Designing a minibinder against a Drosophila SKP1 protein

The binder covered a largely hydrophobic surface near the C-terminus of its target, a Drosophila SKP1 component POZ domain-containing protein. This surface ran across several helices and into the loop that ends the chain, with basic side chains along one edge.

Target sequence: MPMIKLQSSDMEIFEVDIEVAKCSGTIKTMLESSAVEEDENAVVPVLNVDSTILRKVLTWASHHRYDPQPTEEDESIERRREMIRPWDAHFINVDQGTLFQLILAANYLDMKGLLLLTCKATANIIKGKTPEEICKAFNIQKDPPAAEEK

Starting binder, 94 residues: SIKKIVKIIFLEIYEDEDDEELDEFLDEDEDDEEAFFKWSEKLEKNPSSDAEELFKLLLLLLLYYLFFYQNGGGGAEAAYEAYKRAYEAYKELQ

Backbone model:
């Protein structure tokens, strides 16, 4: 199986199946517009995604590598009402900090399926909560320095 | 692209909402920082009498703060204070 090297922002090298890497629209476009596939020593830098998050991204991509790409219909109201499937639900059972980083990584890497999953998980945390509960869930209630002076 | 994330999350929360009105509110050509403070000021000065609409605006502001300023933006303290003022205006209409 053809392999490619990805480098995280903290410099860890991941050697992965090229089809797994192509789940990222960003990486797919770079590979299709260059001869990187022919250079066995080429390393594709993944800026702004550290090794911890990249490992999770590649785990998701490996599981979904043969899934059809999301279409315009997949963003419909009917799709938004659907429940998260069991494997994805387990995958996204993470702390909110990791969830936040996965959203940013999915957006950066143009991984629409992962982006929709992480955004839905975020919405599920928010539904039915007061603004105060939402702030607590995302650790926003940290008092500013002026509040500490009182 | 932060506006894109905010839009997707908002529509996942409010499953039946039409994205046309939200697209007007989330102008892709507008600077993110300018949009944030414009929204904060609008909510503070001209609060809606409809509590559900006001909560939706507050939620959009909070989502925007989460992704824009926690992602390393300078001026996070000023943005948090603007959010607090909008939140307190919301509470006075409860």
């Amino acid at each position: 199986m053809p392999m490619i090297k990805l480098q995280s922002s903290d410099m860890e090298i991941f050697e992965v199946d090229i089809e797994v890497a192509k789940c990222s629209g960003t990486i797919k476009t770079m590979l299709e517009s260059s001869a990187v596939e022919e250079d066995e020593n080429a390393v594709v830098p993944v800026l702004n995604v550290d090794s911890t998050i990249l490992r999770k991204v590649l785990t998701w991509a490996s599981h979904h590598r043969y899934d059809p790409q999301p279409t315009e219909e997949d963003e419909s109201i009917e799709r938004r009402r659907e429940m998260i499937r069991p494997w994805d639900a387990h995958f996204i059972n993470v702390d909110q900090g990791t969830l936040f980083q996965l959203i940013l990584a999915a957006n950066y890497l143009d991984m629409k399926g992962l982006l929709l999953l992480t955004c839905k998980a975020t919405a599920n945390i928010i539904k039915g909560k007061t603004p105060e509960e939402i702030c607590k869930a995302f650790n926003i209630q940290k008092d500013p320095p002026a509040a500490e002076e009182k | 692209s932060i506006k894109k994330i905010v839009k997707i999350i908002f529509l996942e929360i409010y499953e039946d909402e039409d994205d046309e009105e939200l697209d007007e509110f989330l102008d892709e050509d507008e600077d993110d920082e300018e949009a944030f403070f414009k929204w904060s000021e609008k909510l503070e000065k001209n609060p809606s009498s409809d509590a559900e609409e006001l909560f939706k605006l507050l939620l959009l502001l909070l989502l925007y703060y989460l992704f824009f300023y926690q992602n390393g933006g300078g001026g996070a303290e000023a943005a948090y204070e603007a959010y607090k003022r909008a939140y307190e205006a919301y509470k006075e209409l409860q």

At the start, Ile5, Ile8, Ile9 and Ile13 of binder helix 1 lay against target residues between Ile103 and Ile126, while the binder's Glu12, Glu15 and Asp16 formed salt bridges with the basic edge. Helix 4 reached from target Pro131 across to Phe100 and Leu104, and helix 5 contributed three tyrosines.

All structures and effects given here were predicted by a structural model, so they are plausible but untested by experiment. Each variant was compared with the parent sequence, meaning the best design up to that point, and every substitution was made in the binder.

1. The substitutions I9N and Y80Q were predicted to be very harmful. In the parent sequence, Ile9 of helix 1 had nestled among target Cys119, Thr122 and Ala123, and Tyr80 of helix 5 had rested on target Ile140 and Pro144. The variant could not be placed reliably on the target. Polar amides probably suited these mostly nonpolar patches poorly, though the two effects could not be separated.

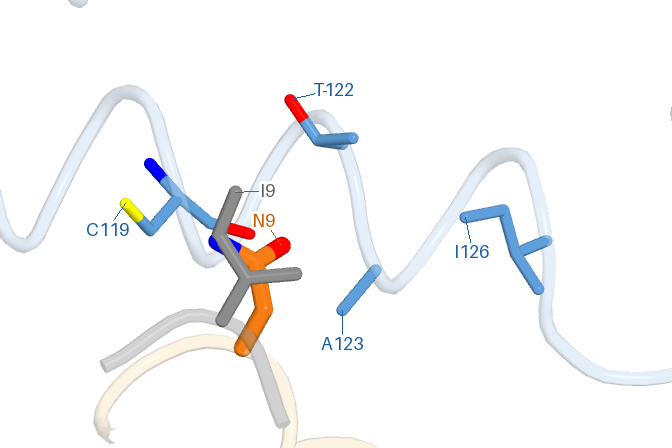
I9N beside target Cys119, Thr122, Ala123 and Ile126, with the old side chain in gray, the new one in orange and target residues in blue. Each close-up shows one of several predicted models, with close polar atoms joined by dashes; the discussion ignores those that don't recur across predictions.

2. With S1L and L59M, predicted affinity fell. The binder's first residue only grazed target Asn107, as either serine or leucine. In helix 4, Met59 kept the leucine's contact with target Ile126 and also reached Ile134, so the contacts did not explain the decline.

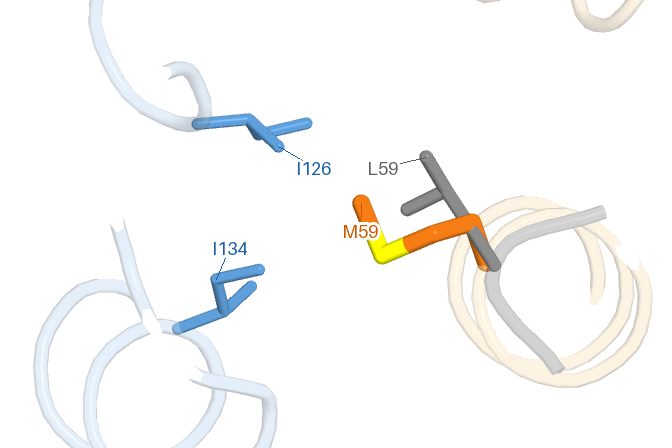
L59M with target Ile126 and Ile134.

3. Combining E12D and F67D lowered predicted affinity sharply. In helix 1, Asp12 exchanged the glutamate's salt bridge to target Lys120 for a backbone hydrogen bond with Lys127. In helix 4, Phe67 had lain against target Phe100 and Ile103, whereas Asp67 merely brushed Leu104. The binder shifted, and helix 4 lost contacts with target Ile134, Phe138 and Ile140. A carboxylate facing a hydrophobic patch was a likely cost.

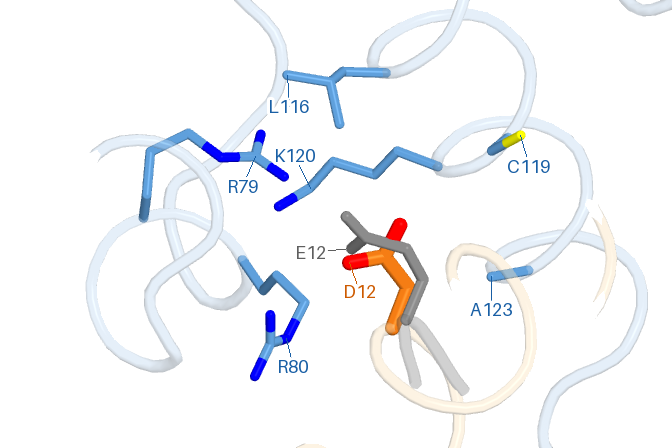
E12D among target residues including Arg80, Lys120 and Ala123.

4. The pair E12R and K91V was predicted to be harmful. Binder Arg12 hydrogen-bonded to the backbone of target Arg80, Arg81 and Glu82, but put a positive charge beside Lys120, where there had been a salt bridge. Repulsion may have outweighed the new bonds. In helix 5, Val91 lost the lysine's marginal contact with target Glu132.

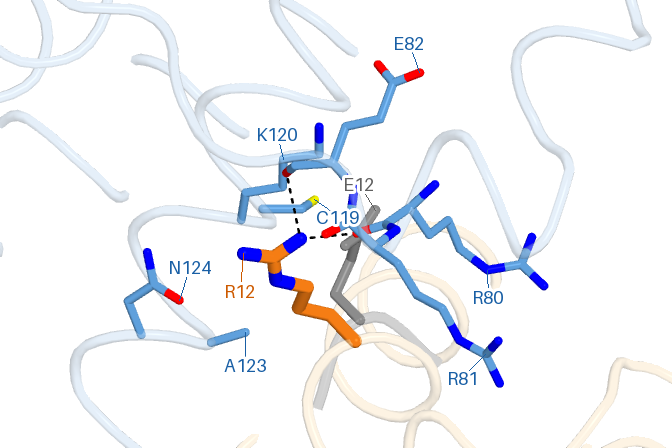
E12R near target Arg80, Arg81, Glu82 and Lys120.

5. K4M together with L59Y reduced predicted affinity. Met4 in helix 1 gave up faint contacts with target Asn107 and Leu115. Binder Tyr59 retained target Ile126, added Ile134 and hydrogen-bonded to the backbone of Lys129, yet the salt bridges to target Lys120 and Arg81 disappeared. Accommodating a larger side chain here may have disturbed the fit elsewhere.

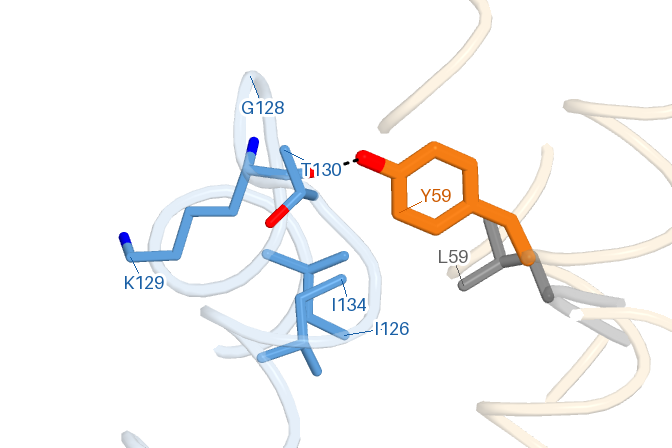
L59Y with target Ile126, Lys129, Thr130 and Ile134.

6. L58M and L62V, both in helix 4, were predicted to be harmless but no real help, and the parent sequence was kept. Met58 lay on target Pro131 as the leucine had. The smaller Val62 only skimmed target Ile134 and Cys135, loosening the former contact, while binder Phe55 gained one with target Thr130. These small changes may have balanced out.

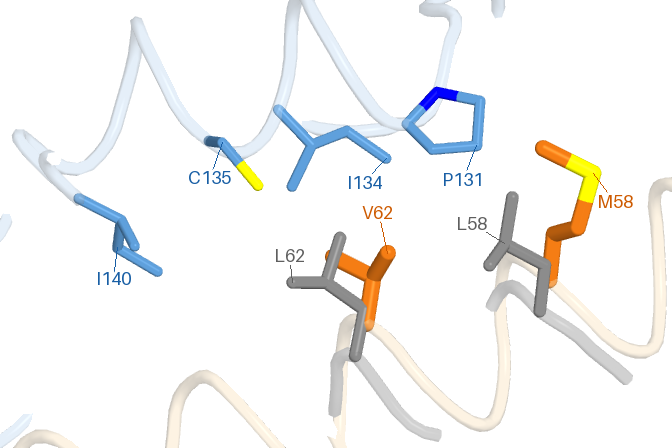
L62V and L58M near target Pro131, Ile134, Cys135 and Ile140.

7. For D16P with Y83H, expected affinity dropped. In the binder loop after helix 1, Pro16 made a backbone hydrogen bond to target Arg81 in place of the aspartate's salt bridge. In helix 5, His83 lost the tyrosine's packing against target Cys135 and scarcely reached Ile140. The binder moved, parting its Phe67 from target Phe100. Either substitution could have been responsible.

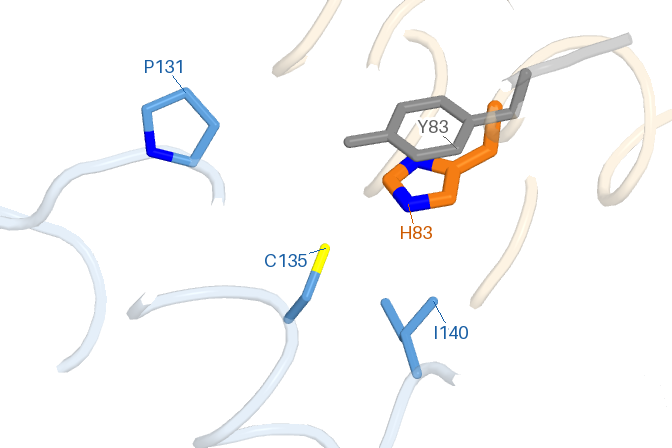
Y83H with target Pro131, Cys135 and Ile140.

8. The variant carrying I13Q and L66F suffered a large fall in predicted affinity. Ile13 of helix 1 had sat against target Ala123 and Ile126, and Leu66 of helix 4 against target Phe138 and Ile140. No trustworthy bound arrangement emerged afterward. Burying a polar amide, crowding from the larger ring, or both might have been the cause.

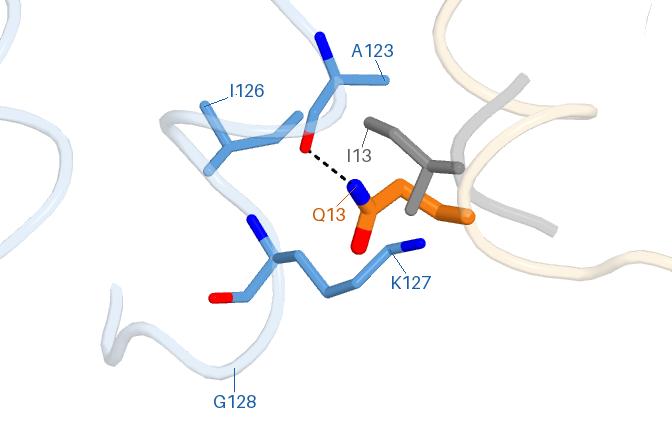
I13Q beside target Ala123, Ile126, Lys127 and Gly128.

9. I9E and F67I were predicted to be severely harmful. The binder's position became uncertain, leaving only the old contacts as a guide. Glu9 would have brought a charge into the site formed by target Cys119, Thr122 and Ala123, where shedding its water would probably be costly. Ile67 remained hydrophobic but lacked the ring that had met target Phe100 and Ile103.

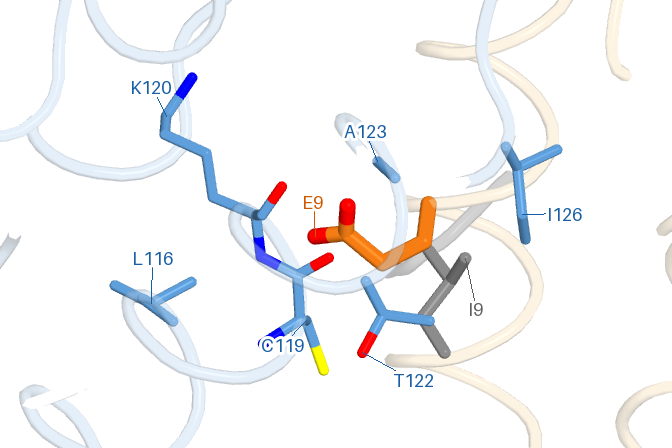
I9E, laid onto the parent's pose, near target Cys119, Thr122, Ala123 and Ile126.

10. When Y14E was paired with N71W, modelled affinity declined. Trp71 in helix 4 touched target Leu104, just as the asparagine had, and Glu14 in the binder's loop lost a slight contact with target Arg80. The salt bridges to target Lys120 and Arg81 also broke, along with a hydrogen bond to Arg80, which may account for the result.

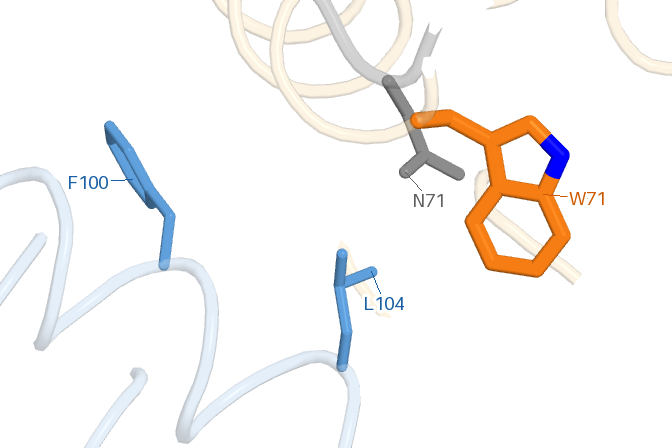
N71W with target Phe100 and Leu104.

11. L59D and K84M were predicted to be helpful, and this variant became the parent sequence. Binder Asp59 left target Ile126 and only grazed Ile134, while position 84 in helix 5 had no steady target contact before or after. Binder Leu58 and Tyr83 also lost their packing against target Pro131 and Cys135, respectively. The contacts did not explain the gain, and neither substitution could be credited alone.

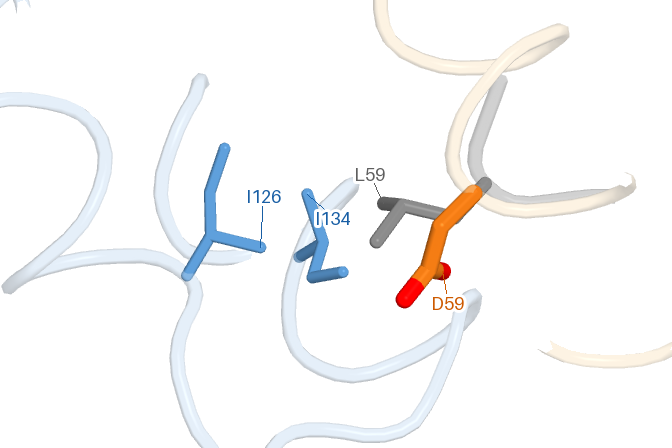
L59D with target Ile126 and Ile134.

12. With I9V and L66I, predicted affinity rose, and both substitutions were carried forward. Binder Val9 kept the isoleucine's contacts with target Cys119, Thr122 and Ala123. Ile66 held on to target Phe138 and Ile140 and traded Phe100 for Ile134. The binder settled differently, losing the salt bridge to target Lys120, while its Phe55 met Ala147 and Glu149 in the target's terminal loop. Reshaping these side chains while keeping them hydrophobic may have allowed a better overall fit.

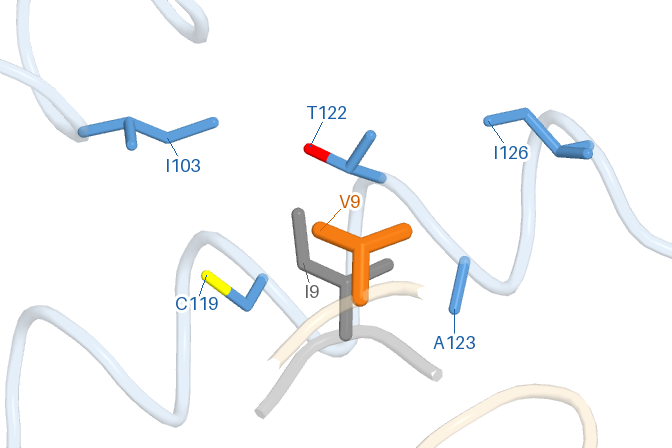
I9V among target Ile103, Cys119, Thr122, Ala123 and Ile126.

13. Adding E15V and Y87A to the new parent sequence was predicted to be harmful. In the binder's loop, Val15 packed against target Arg80 and Arg81, where the glutamate had by now made little contact. In helix 5, however, Ala87 lost the tyrosine's hold on target Pro145 and Ala147, and binder Phe55 and Leu62 also parted from the terminal loop. Those losses apparently outweighed the gains, which included a restored salt bridge to target Lys120.

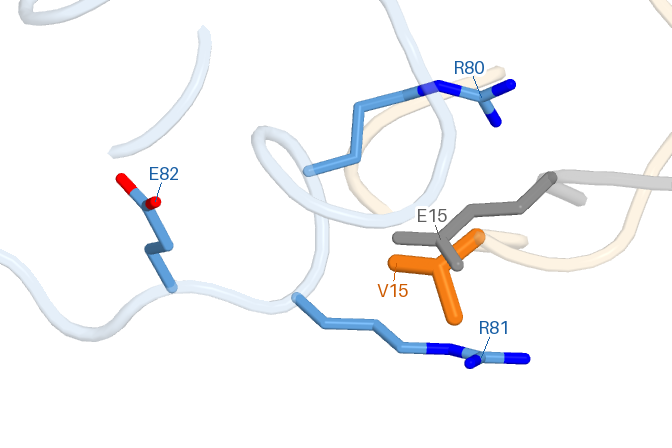
E15V beside target Arg80, Arg81 and Glu82.

14. I13L with Y83M brought a steep drop in predicted affinity. Binder Leu13 touched the same target residues as the isoleucine: Ala123, Ile126 and Lys127. Binder Tyr83 had lain against target Pro144 and Pro145 and hydrogen-bonded to the latter's backbone, whereas Met83 only brushed target Cys135. The binder shifted and shed further contacts with the terminal loop, making the missing tyrosine the likelier cause.

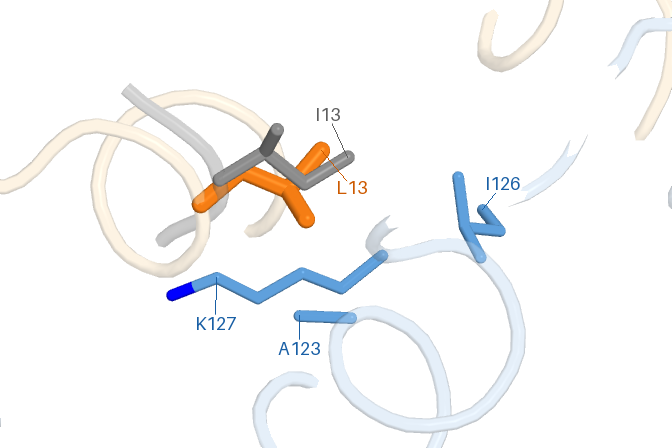
I13L with target Ala123, Ile126 and Lys127.

15. Together, Y65H and Y87Q were predicted to be very harmful. His65 in helix 4 still met target Ile140 but lost the tyrosine's contact with Pro144 and its hydrogen bond to the backbone of Lys142. Binder Gln87 no longer covered target Pro145 and Ala147, and the binder moved. The smaller, more polar side chains probably offered the terminal loop too little surface to rest on.

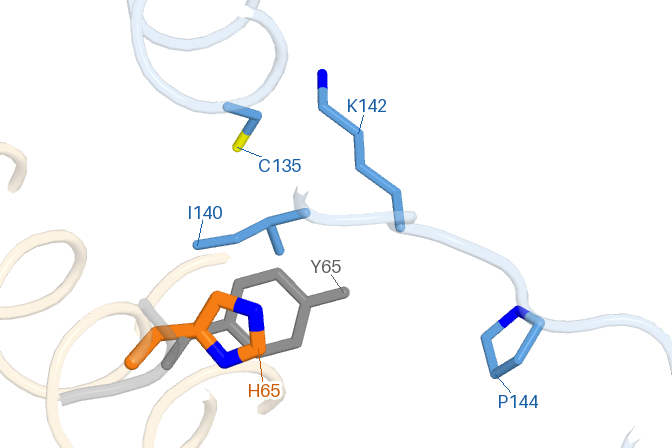
Y65H near target Cys135, Ile140, Lys142 and Pro144.

16. On introducing V9P and Y83M, computed affinity fell greatly, and no dependable complex was obtained. Proline lacks the backbone amide hydrogen that helices use for bonding, so it may have distorted helix 1 where Val9 had met target Cys119, Thr122 and Ala123. Met83 again removed the ring that had supported target Pro144 and Pro145, so proline could not take all the blame.

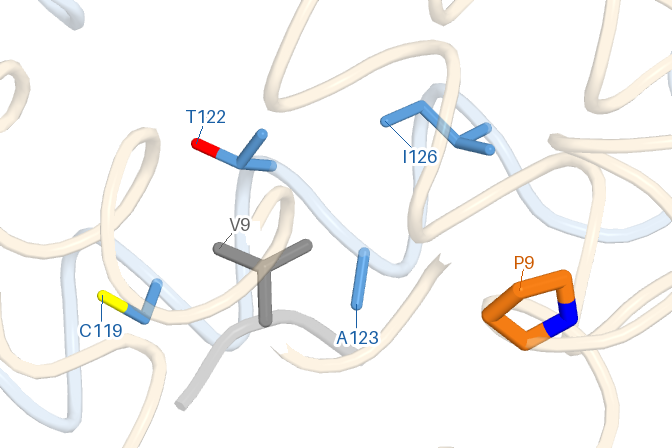
V9P, laid onto the parent's pose, with target Cys119, Thr122, Ala123 and Ile126.

17. The combination of Y69W and Y83E was predicted to be highly harmful, leaving the binder's placement in doubt. Tyr69 of helix 4 had contacted target Ile140, and tryptophan may have been too bulky there. Glu83 put a charge in place of the ring facing target Pro144 and Pro145. Every variant that replaced binder Tyr83 fared worse, suggesting that it mattered, although it was never changed alone.

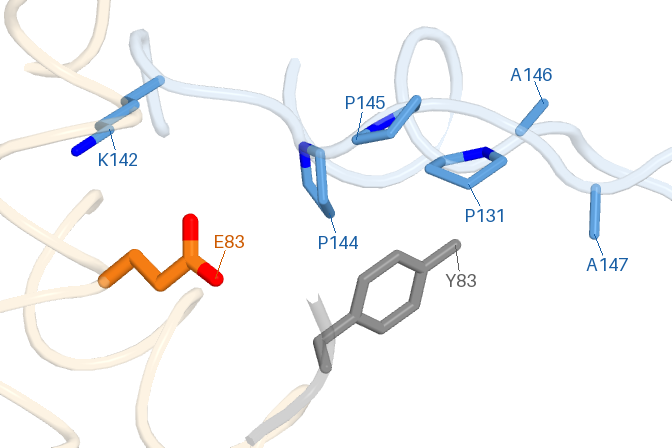
Y83E, laid onto the parent's pose, near target Lys142, Pro144, Pro145 and Ala147.

18. I5V and E12D left predicted affinity essentially unchanged, so the parent sequence stood. In helix 1, Val5 still met target Ile103, and Asp12 stayed against target Lys120 while losing the glutamate's salt bridge to Arg81. This tolerance hinted that F67D had done most of the damage in variant 3, although the parent sequences differed.

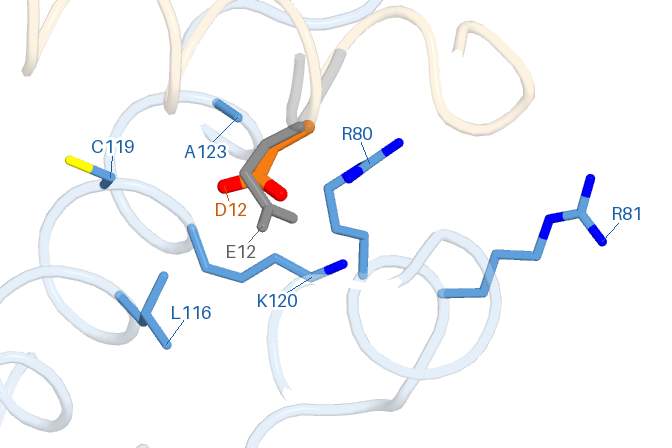
E12D near target Arg80, Arg81, Lys120 and Ala123.

The best design was variant 12, which carried I9V, L59D, L66I and K84M. It was predicted to be far better than the starting binder, and its interface was modelled with confidence.

Final sequence: SIKKIVKIVFLEIYEDEDDEELDEFLDEDEDDEEAFFKWSEKLEKNPSSDAEELFKLLDLLLLYYIFFYQNGGGGAEAAYEAYMRAYEAYKELQ

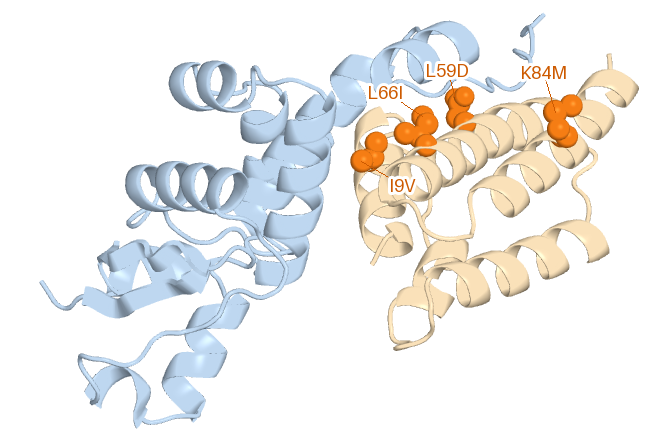
The final complex, with the target in pale blue, the binder in pale orange and side chains that differ from the start as orange spheres.

On the target's helices, the predictions favored hydrophobic partners. Binder helix 1 supplied aliphatic side chains: Ile5 against target Ile103, Ile8 against Leu115 and Cys119, Val9 against Cys119, Thr122 and Ala123, and Ile13 against Ala123 and Ile126. Helix 4 set a branched Ile66 against target Ile134, Phe138 and Ile140, and an aromatic Phe67 against target Phe100 and Ile103.

Along the target's terminal loop, the predictions favored aromatic residues, especially binder Tyr65, Tyr83 and Tyr87. Their rings covered target Pro144 and Pro145, and the first two also hydrogen-bonded to the loop's backbone. Binder Phe55, Tyr69, Tyr80 and Tyr90 extended this surface. Salt bridges at the basic edge appeared more dispensable.

Because substitutions came in pairs, what to avoid remains an inference. The predictions argued against polar or charged residues at binder positions 9, 13 and 67, proline within helix 1, a positive charge at position 12, and methionine or tyrosine at position 59. They favored keeping the tyrosines that faced the terminal loop and making only modest changes of shape in the hydrophobic center of the interface.